Mutating a minibinder against ferredoxin-type protein NapF

The target was NapF from Betaproteobacteria: MDPSRRLFLRGAQPAVVTPPRPPWALRPERAFTERCTRCGDCVRACPHALLSAGDGGYPQIAFTRQGCTLCGDCRRACPSGALDPQATDAFTARVSVARHCLAERGVECRVCAEACDARALRFRPQPGGVWRLQVDLGACTGCGACVAPCPVGAITLRERSQGAVAG

The starting binder had 83 residues: QVFKYFRGKRFVLYYNIKTGRLFVGAARNTKKAIRRFRRRLKKDPNWIFVLFDGKRVRIFAKKKYRRRAKRILRRIYYKYFKQ

A model of the two together, with the target as the first chain:
Amino acid sequence: MDPSRRLFLRGAQPAVVTPPRPPWALRPERAFTERCTRCGDCVRACPHALLSAGDGGYPQIAFTRQGCTLCGDCRRACPSGALDPQATDAFTARVSVARHCLAERGVECRVCAEACDARALRFRPQPGGVWRLQVDLGACTGCGACVAPCPVGAITLRERSQGAVAG
Amino acid sequence: QVFKYFRGKRFVLYYNIKTGRLFVGAARNTKKAIRRFRRRLKKDPNWIFVLFDGKRVRIFAKKKYRRRAKRILRRIYYKYFKQ
């Protein structure tokens, strides 16, 4: 067996993957975990029940039923400042559309565009009768409203690449 | 039973038997969607509308198309939705 292949398989530890944190969470992850008291106040405050206690008691967000309305209740409820009152962006992750998207396969699907209040996802006709999903990452807030409605689960939120313009 | 894979999903599927046109839209307001289905069926009886409301799958079509509608939905599921 090739030693490098054996090491590669054994060393296929994922990069440190931080759980998705509540809106306005301090960055980087270490700053958040150092400041958060794990009190659960933000979890109880979310009117859409998007937050739950994760590993170590630290809050995390999931968009399994609906997206974040950016209401701020979680931030107002946080006593420690772990949900940063000075942050301008609620989220750093942005929409990503996988290739199994119905629109990418030629089906006229408007579900995510209809869910997107920021108009970051637009379903546009093209010459020749082909429809295309247009993605404007600059308009995307990362709110996750488009994730749950997708009939085929083609939408995720991904962090922006290294070297992107800092907001 | 075959439609249990759509549990938790909310959307509307529109299919025309004569033209083969297929499109998919959001299911935000169930009552409004159903009124729209009825209007379209009056104008063109070849439409099949499938409402996925998160719990149940409901098919709106002329009576003569109901068995065919189930077969068409199964085919669409295996072509586009099954992993």
């Amino acid at each position: 067996m090739d030693p490098s292949r054996r090491l590669f398989l054994r060393g296929a530890q994922p990069a440190v993957v931080t759980p998705p944190r509540p809106p306005w969470a301090l960055r980087p992850e270490r700053a958040f975990t150092e400041r958060c008291t794990r009190c659960g106040d933000c979890v109880r405050a979310c009117p859409h029940a998007l937050l739950s206690a994760g590993d170590g008691g630290y809050p995390q967000i999931a968009f399994t039923r609906q997206g974040c309305t950016l209401c701020g209740d979680c931030r107002r409820a946080c006593p420690s400042g772990a949900l940063d009152p000075q942050a301008t962006d609620a989220f750093t992750a942005r929409v990503s559309v996988a290739r199994h998207c119905l629109a990418e396969r030629g089906v006229e699907c408007r579900v995510c565009a209809e869910a997107c209040d920021a108009r970051a996802l637009r379903f546009r006709p093209q010459p020749g009768g082909v429809w295309r999903l247009q993605v404007d990452l600059g308009a995307c807030t990362g709110c996750g409203a488009c994730v749950a409605p997708c009939p085929v689960g083609a939408i995720t939120l991904r962090e922006r690449s290294q070297g992107a313009v800092a907001g | 039973q075959v439609f249990k894979y759509f549990r938790g999903k909310r959307f509307v599927l529109y299919y025309n038997i004569k033209t083969g046109r297929l499109f998919v839209g959001a299911a935000r307001n169930t009552k409004k969607a159903i009124r729209r289905f009825r209007r379209r069926l009056k104008k063109d009886p070849n439409w099949i509308f499938v409402l996925f409301d998160g719990k149940r799958v409901r098919i709106f079509a002329k009576k003569k198309y109901r068995r065919r509608a189930k077969r068409i939905l199964r085919r669409i599921y295996y072509k586009y939705f099954k992993q």

The site spanned short helices and loops of the target, from His100 to Asp117 and around Pro151. The binder's second strand lay along it, with Val24 making backbone hydrogen bonds to target Glu108 and Arg110. The following loop reached target Glu114, while Tyr80 and Phe81 of the binder's third helix covered hydrophobic target residues Leu102, Val107, Pro151 and Val152.

All structures and outcomes here were computed, not measured. Each mutant was built from and compared with the incumbent, the best design up to that point.

With G8K and L41F installed, the binder was predicted to bind about as well as before. Neither position engaged the target with either side chain, and the starting design remained the incumbent.

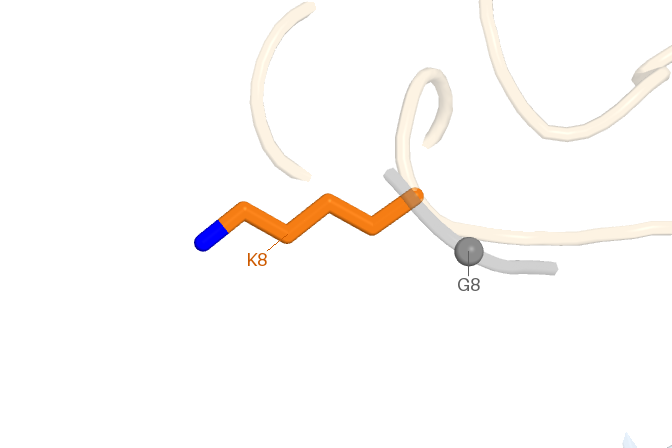
G8K, with no target residue near enough to draw; close-ups show old side chains in gray, new ones in orange and target residues in blue. Each close-up shows one of several predicted models, with close polar atoms joined by dashes; the discussion ignores those that don't recur across predictions.

The A33Y and K82R mutant was predicted to bind more strongly. In the binder's second helix, Ala33 had made no lasting contact, whereas Tyr33 rested against target Glu114 and hydrogen-bonded to it. Binder Asn29 also bonded to Glu114, and binder Arg28 formed a salt bridge with target Asp117. The new Arg82 used its backbone to bond to target Arg105. Tyrosine's reach plausibly helped, although the mutations were not tested separately. Both were carried forward.

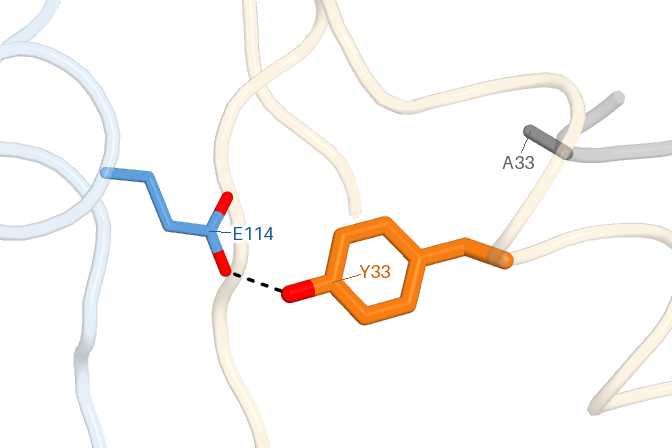
A33Y beside target Glu114.

F23Y with Y33F registered a drop in predicted affinity and was discarded. Binder Tyr23 lay against target Glu108 as phenylalanine had, but Phe33 lost hold of target Glu114, as did binder Asn29. This suggested that the hydroxyl at position 33, a good donor to a carboxylate, supplied something the ring alone could not.

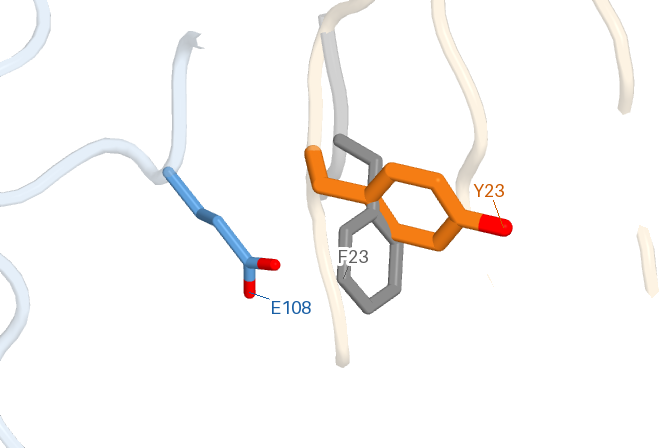
F23Y beside target Glu108.

Engineered into the incumbent, F60L and A61V tightened modelled binding. Neither position touched the target steadily before or after, yet binder Leu22 gained a backbone hydrogen bond with target Glu108, and binder Lys32 a salt bridge with target Glu114. Repacking within the binder may have settled its binding face. This mutant became the incumbent.

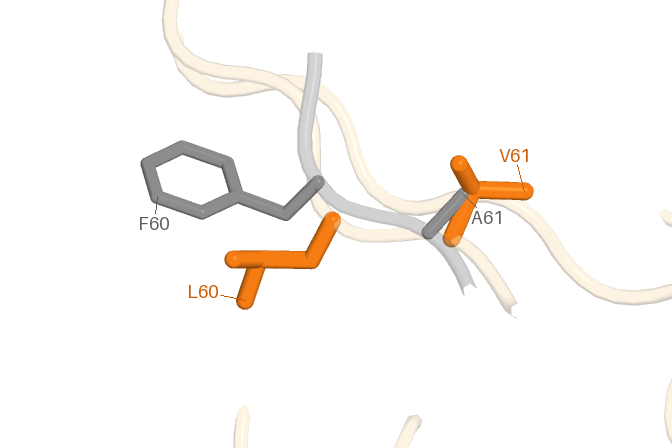
F60L and A61V, with no target residue near enough to draw.

Predicted affinity following F23R and Y80E turned out lower. Binder Arg23 still met target Glu108 but brought its positive charge close to target Arg110. Binder Glu80 stayed against target Val107, a poor partner for a carboxylate, and lost the backbone bond to target Arg105. Either charge could have been responsible, and neither was kept.

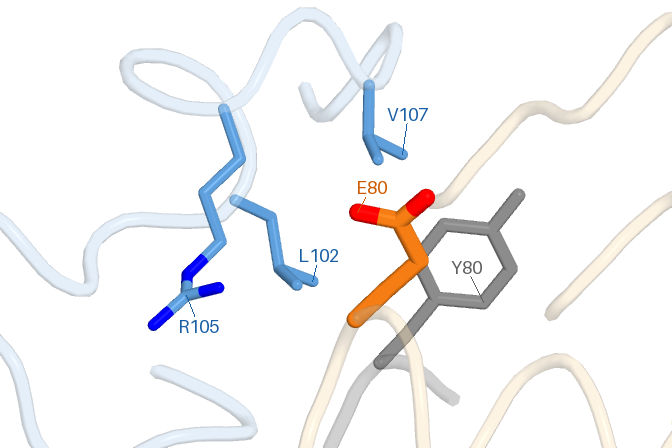
Y80E among target Leu102, Arg105 and Val107.

R10D and L22K were estimated to diminish binding greatly and were rejected. Binder position 10 only grazed target Pro149 either way. Lys22 retained leucine's contacts with target Val107 and Glu108, so these did not explain the drop. Placing a charge against valine may have been costly, and elsewhere binder Tyr5 lost a hydrogen bond to target Pro151.

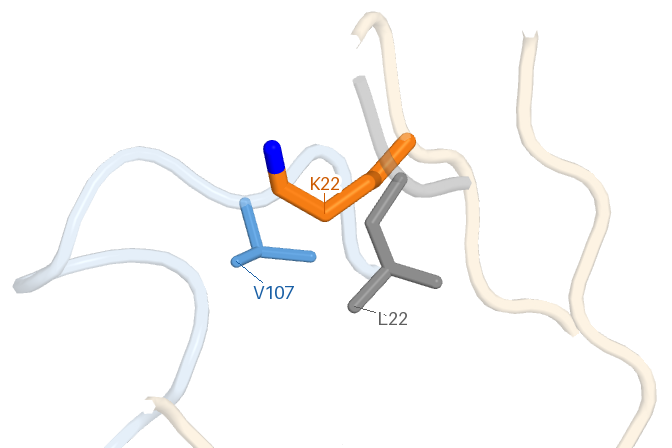
L22K beside target Val107.

With R28N and K32Y in place, the binder was expected to be roughly equivalent, and the incumbent stood. Binder Arg28 had bonded to target Glu114 and Asp117, and Lys32 had paired with Glu114; their replacements did neither. These links therefore seemed dispensable, perhaps because water competes well for exposed charges.

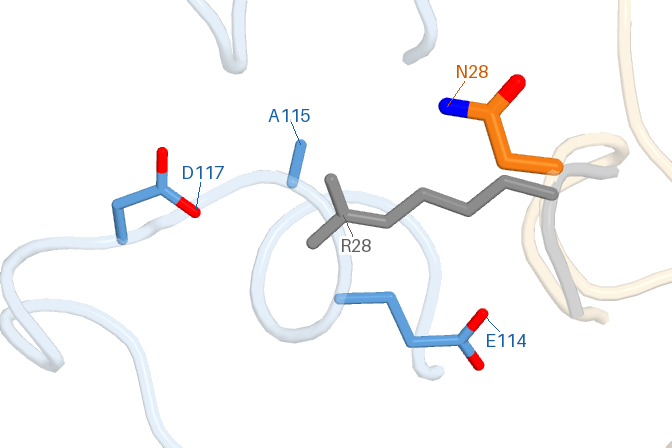
R28N near target Glu114, Ala115 and Asp117.

The F11L and N29Y mutant was computed to bind less strongly and was set aside. Binder Leu11 still touched target Pro151, though with a smaller side chain. Tyr29 leaned on target Glu114 without asparagine's hydrogen bond, and the salt bridges of binder Arg28 and Lys32 disappeared. The cost could have come from losing either the ring against proline or the polar bond.

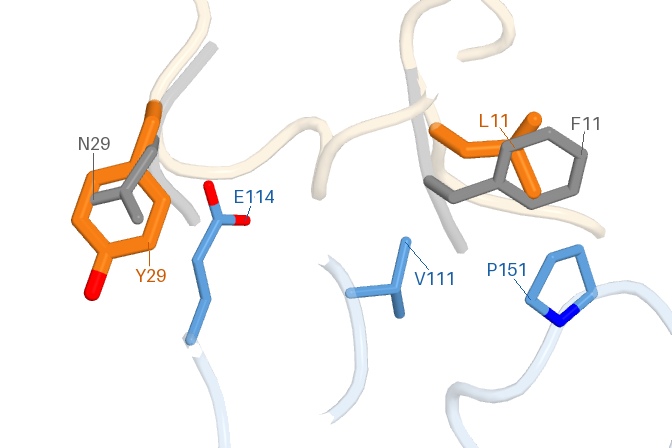
F11L and N29Y with target Val111, Glu114 and Pro151.

For L22M with A26V, predicted affinity went down, so neither was kept. Binder Met22 stayed on target Val107 but lost the backbone bond with Glu108. Binder Val26 reached target Val111 but gave up its backbone bond to Glu114. The differently shaped side chains may have nudged the main chain away from its partners.

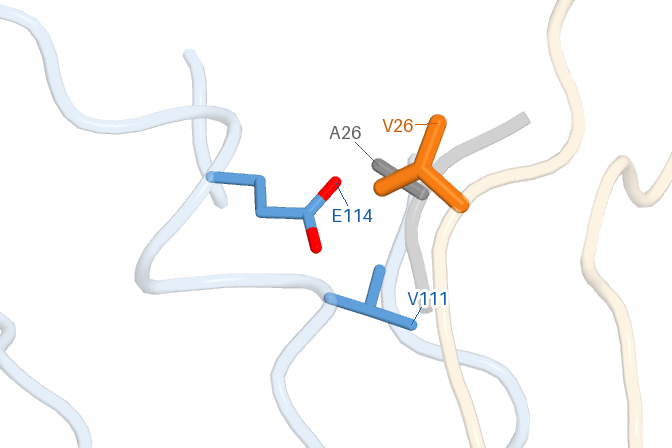
A26V beside target Val111 and Glu114.

Introduced together, Y80L and F81H loosened modelled binding sharply and were dropped. Binder Leu80 kept the backbone bond to target Arg105 and shifted from Val107 to Leu102. Binder Phe81 had nestled among target Leu102, Pro151 and Val152, whereas His81 merely brushed Arg105 and Val152. A smaller, more polar ring probably suited this hydrophobic patch poorly.

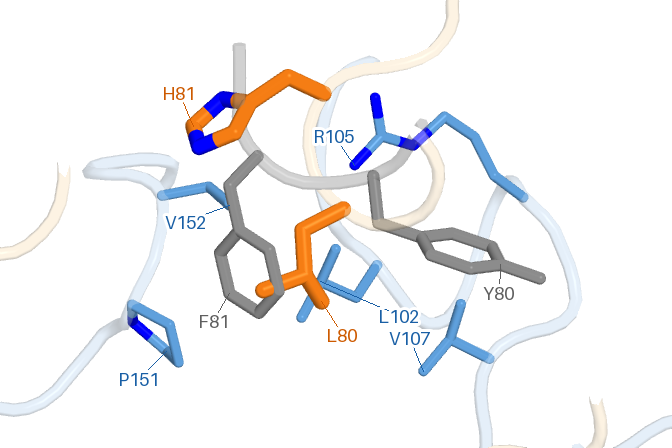
Y80L and F81H with target Leu102, Arg105, Val107, Pro151 and Val152.

Computed affinity after I34K and L60Y came out lower, leaving the incumbent in place. Neither position had a lasting target contact in either design, so the effect was presumably indirect. Some contacts formed elsewhere, but binder Tyr5 and Leu22 lost their hydrogen bonds to the target backbone, consistent with a shift in how the binder sat.

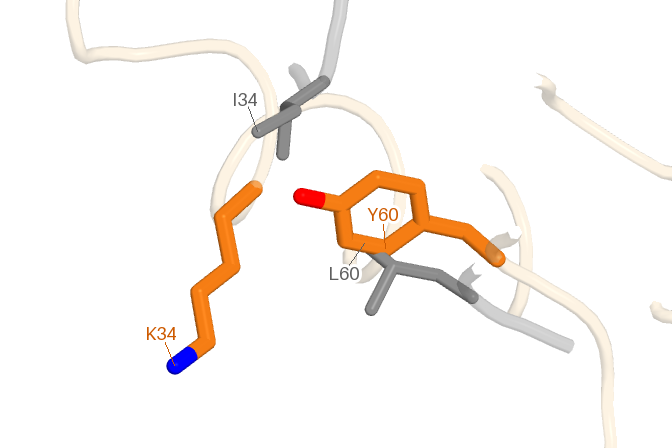
I34K and L60Y, with the old binder laid onto the new pose and no target residue near enough to draw.

F23H and F81S were estimated to weaken binding greatly and were not retained. Binder His23 remained against target Glu108, but Ser81 lost all of phenylalanine's contacts. New packing by binder Tyr5 and Phe6 nearby apparently could not compensate, again pointing to a need for hydrophobic bulk at position 81.

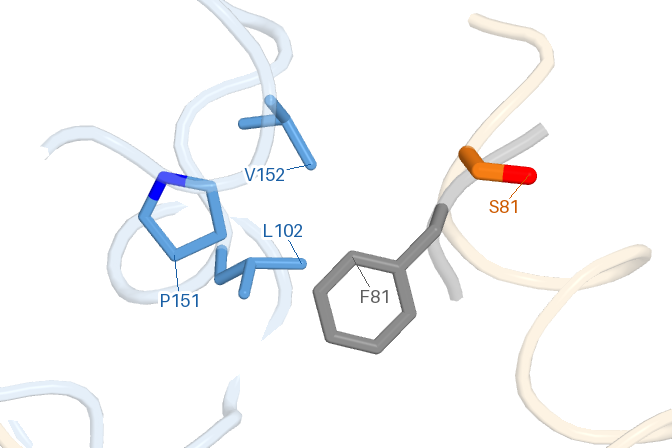
F81S near target Leu102, Pro151 and Val152.

With F23H and R36D installed, predicted binding was about the same, and the incumbent stayed. Binder His23 added a hydrogen bond to target Glu108, while Asp36 removed a positive charge from near target Arg110. Both looked helpful but brought no clear gain. The tolerance of histidine here suggested that F81S had driven the preceding loss.

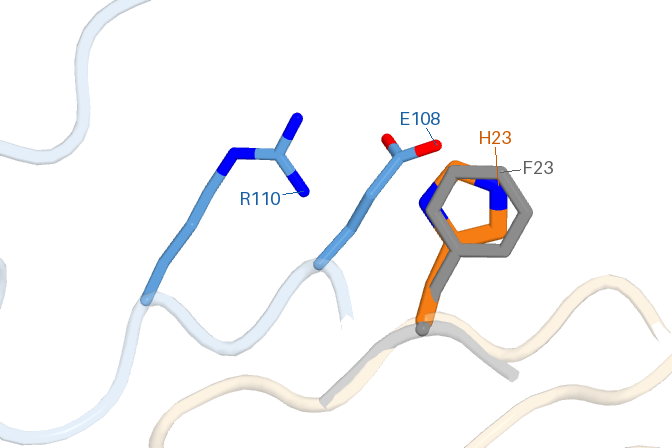
F23H with target Glu108 and Arg110.

The L22H and R28N mutant was predicted to bind far less strongly and was discarded. Binder His22 touched target Val107 but lost the backbone bond with Glu108, and Asn28 again shed arginine's contacts. Because R28N had been tolerated alongside K32Y, the polar ring at position 22 was the likelier cause.

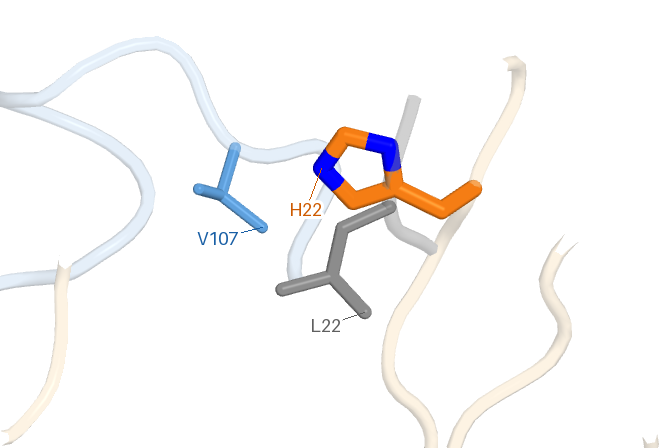
L22H beside target Val107.

F23I with R28Q left predicted affinity roughly level and did not displace the incumbent. Binder Ile23 rested on target Glu108, suggesting that no ring was required there. Binder Gln28 kept the hydrogen bond to the backbone of target Glu114, giving up only the salt bridge with Asp117.

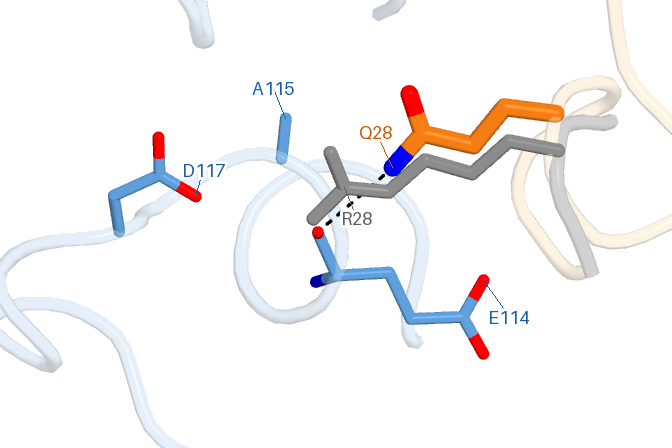
R28Q near target Glu114, Ala115 and Asp117.

Built into the incumbent, Y33I and I59F loosened modelled binding and were rejected. Binder position 59 stayed out of contact, while Ile33 lost both the packing and the hydrogen bond with target Glu114. This echoed Y33F, although an indirect effect of Phe59 could not be excluded.

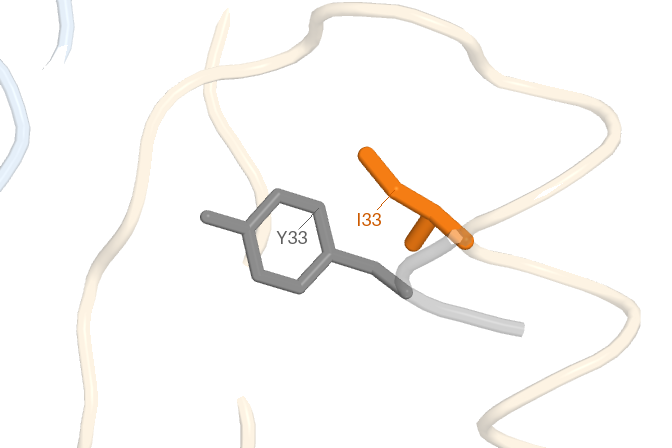
Y33I, with the old binder laid onto the new pose and no target residue near enough to draw.

The best design overall carried A33Y, F60L, A61V and K82R. Its interface was modelled with confidence, and it was predicted to bind far better than the starting binder.

Its sequence was: QVFKYFRGKRFVLYYNIKTGRLFVGAARNTKKYIRRFRRRLKKDPNWIFVLFDGKRVRILVKKKYRRRAKRILRRIYYKYFRQ

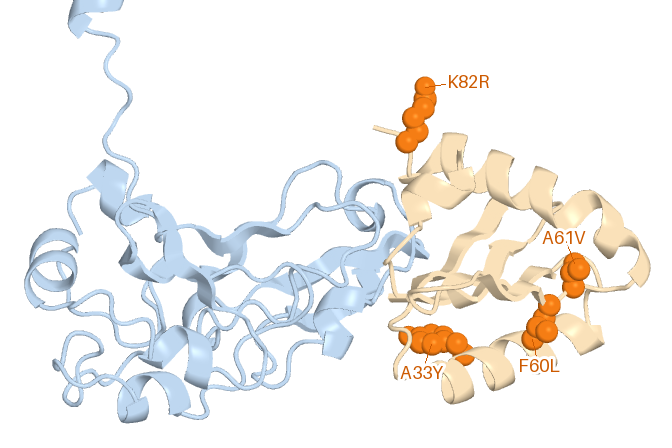
The final complex, with the target in pale blue, the binder in pale orange and the side chains changed from the start as orange spheres.

For this target, the predictions favored a binder strand that paired with the backbone of target Glu108 and Arg110 through Leu22 and Val24. They favored hydrophobic side chains on hydrophobic surfaces, with binder Leu22 against target Val107 and binder Phe81 among target Leu102, Pro151 and Val152. Around target Glu114, they preferred hydrogen bond donors, especially binder Tyr33 and possibly Asn29. Since mutations came in pairs, support for keeping binder Phe11, the small Ala26 and Tyr80 was less certain, and Leu60 and Val61 appeared to help jointly from outside the interface.

Binder positions 23, 28, 32 and 36 accepted some substitutions with little predicted change. The predictions argued against polar or charged residues at 22 and 81, removal of the hydroxyl at 33, and changes that disturbed the strand's backbone pairing, even when new contacts appeared elsewhere.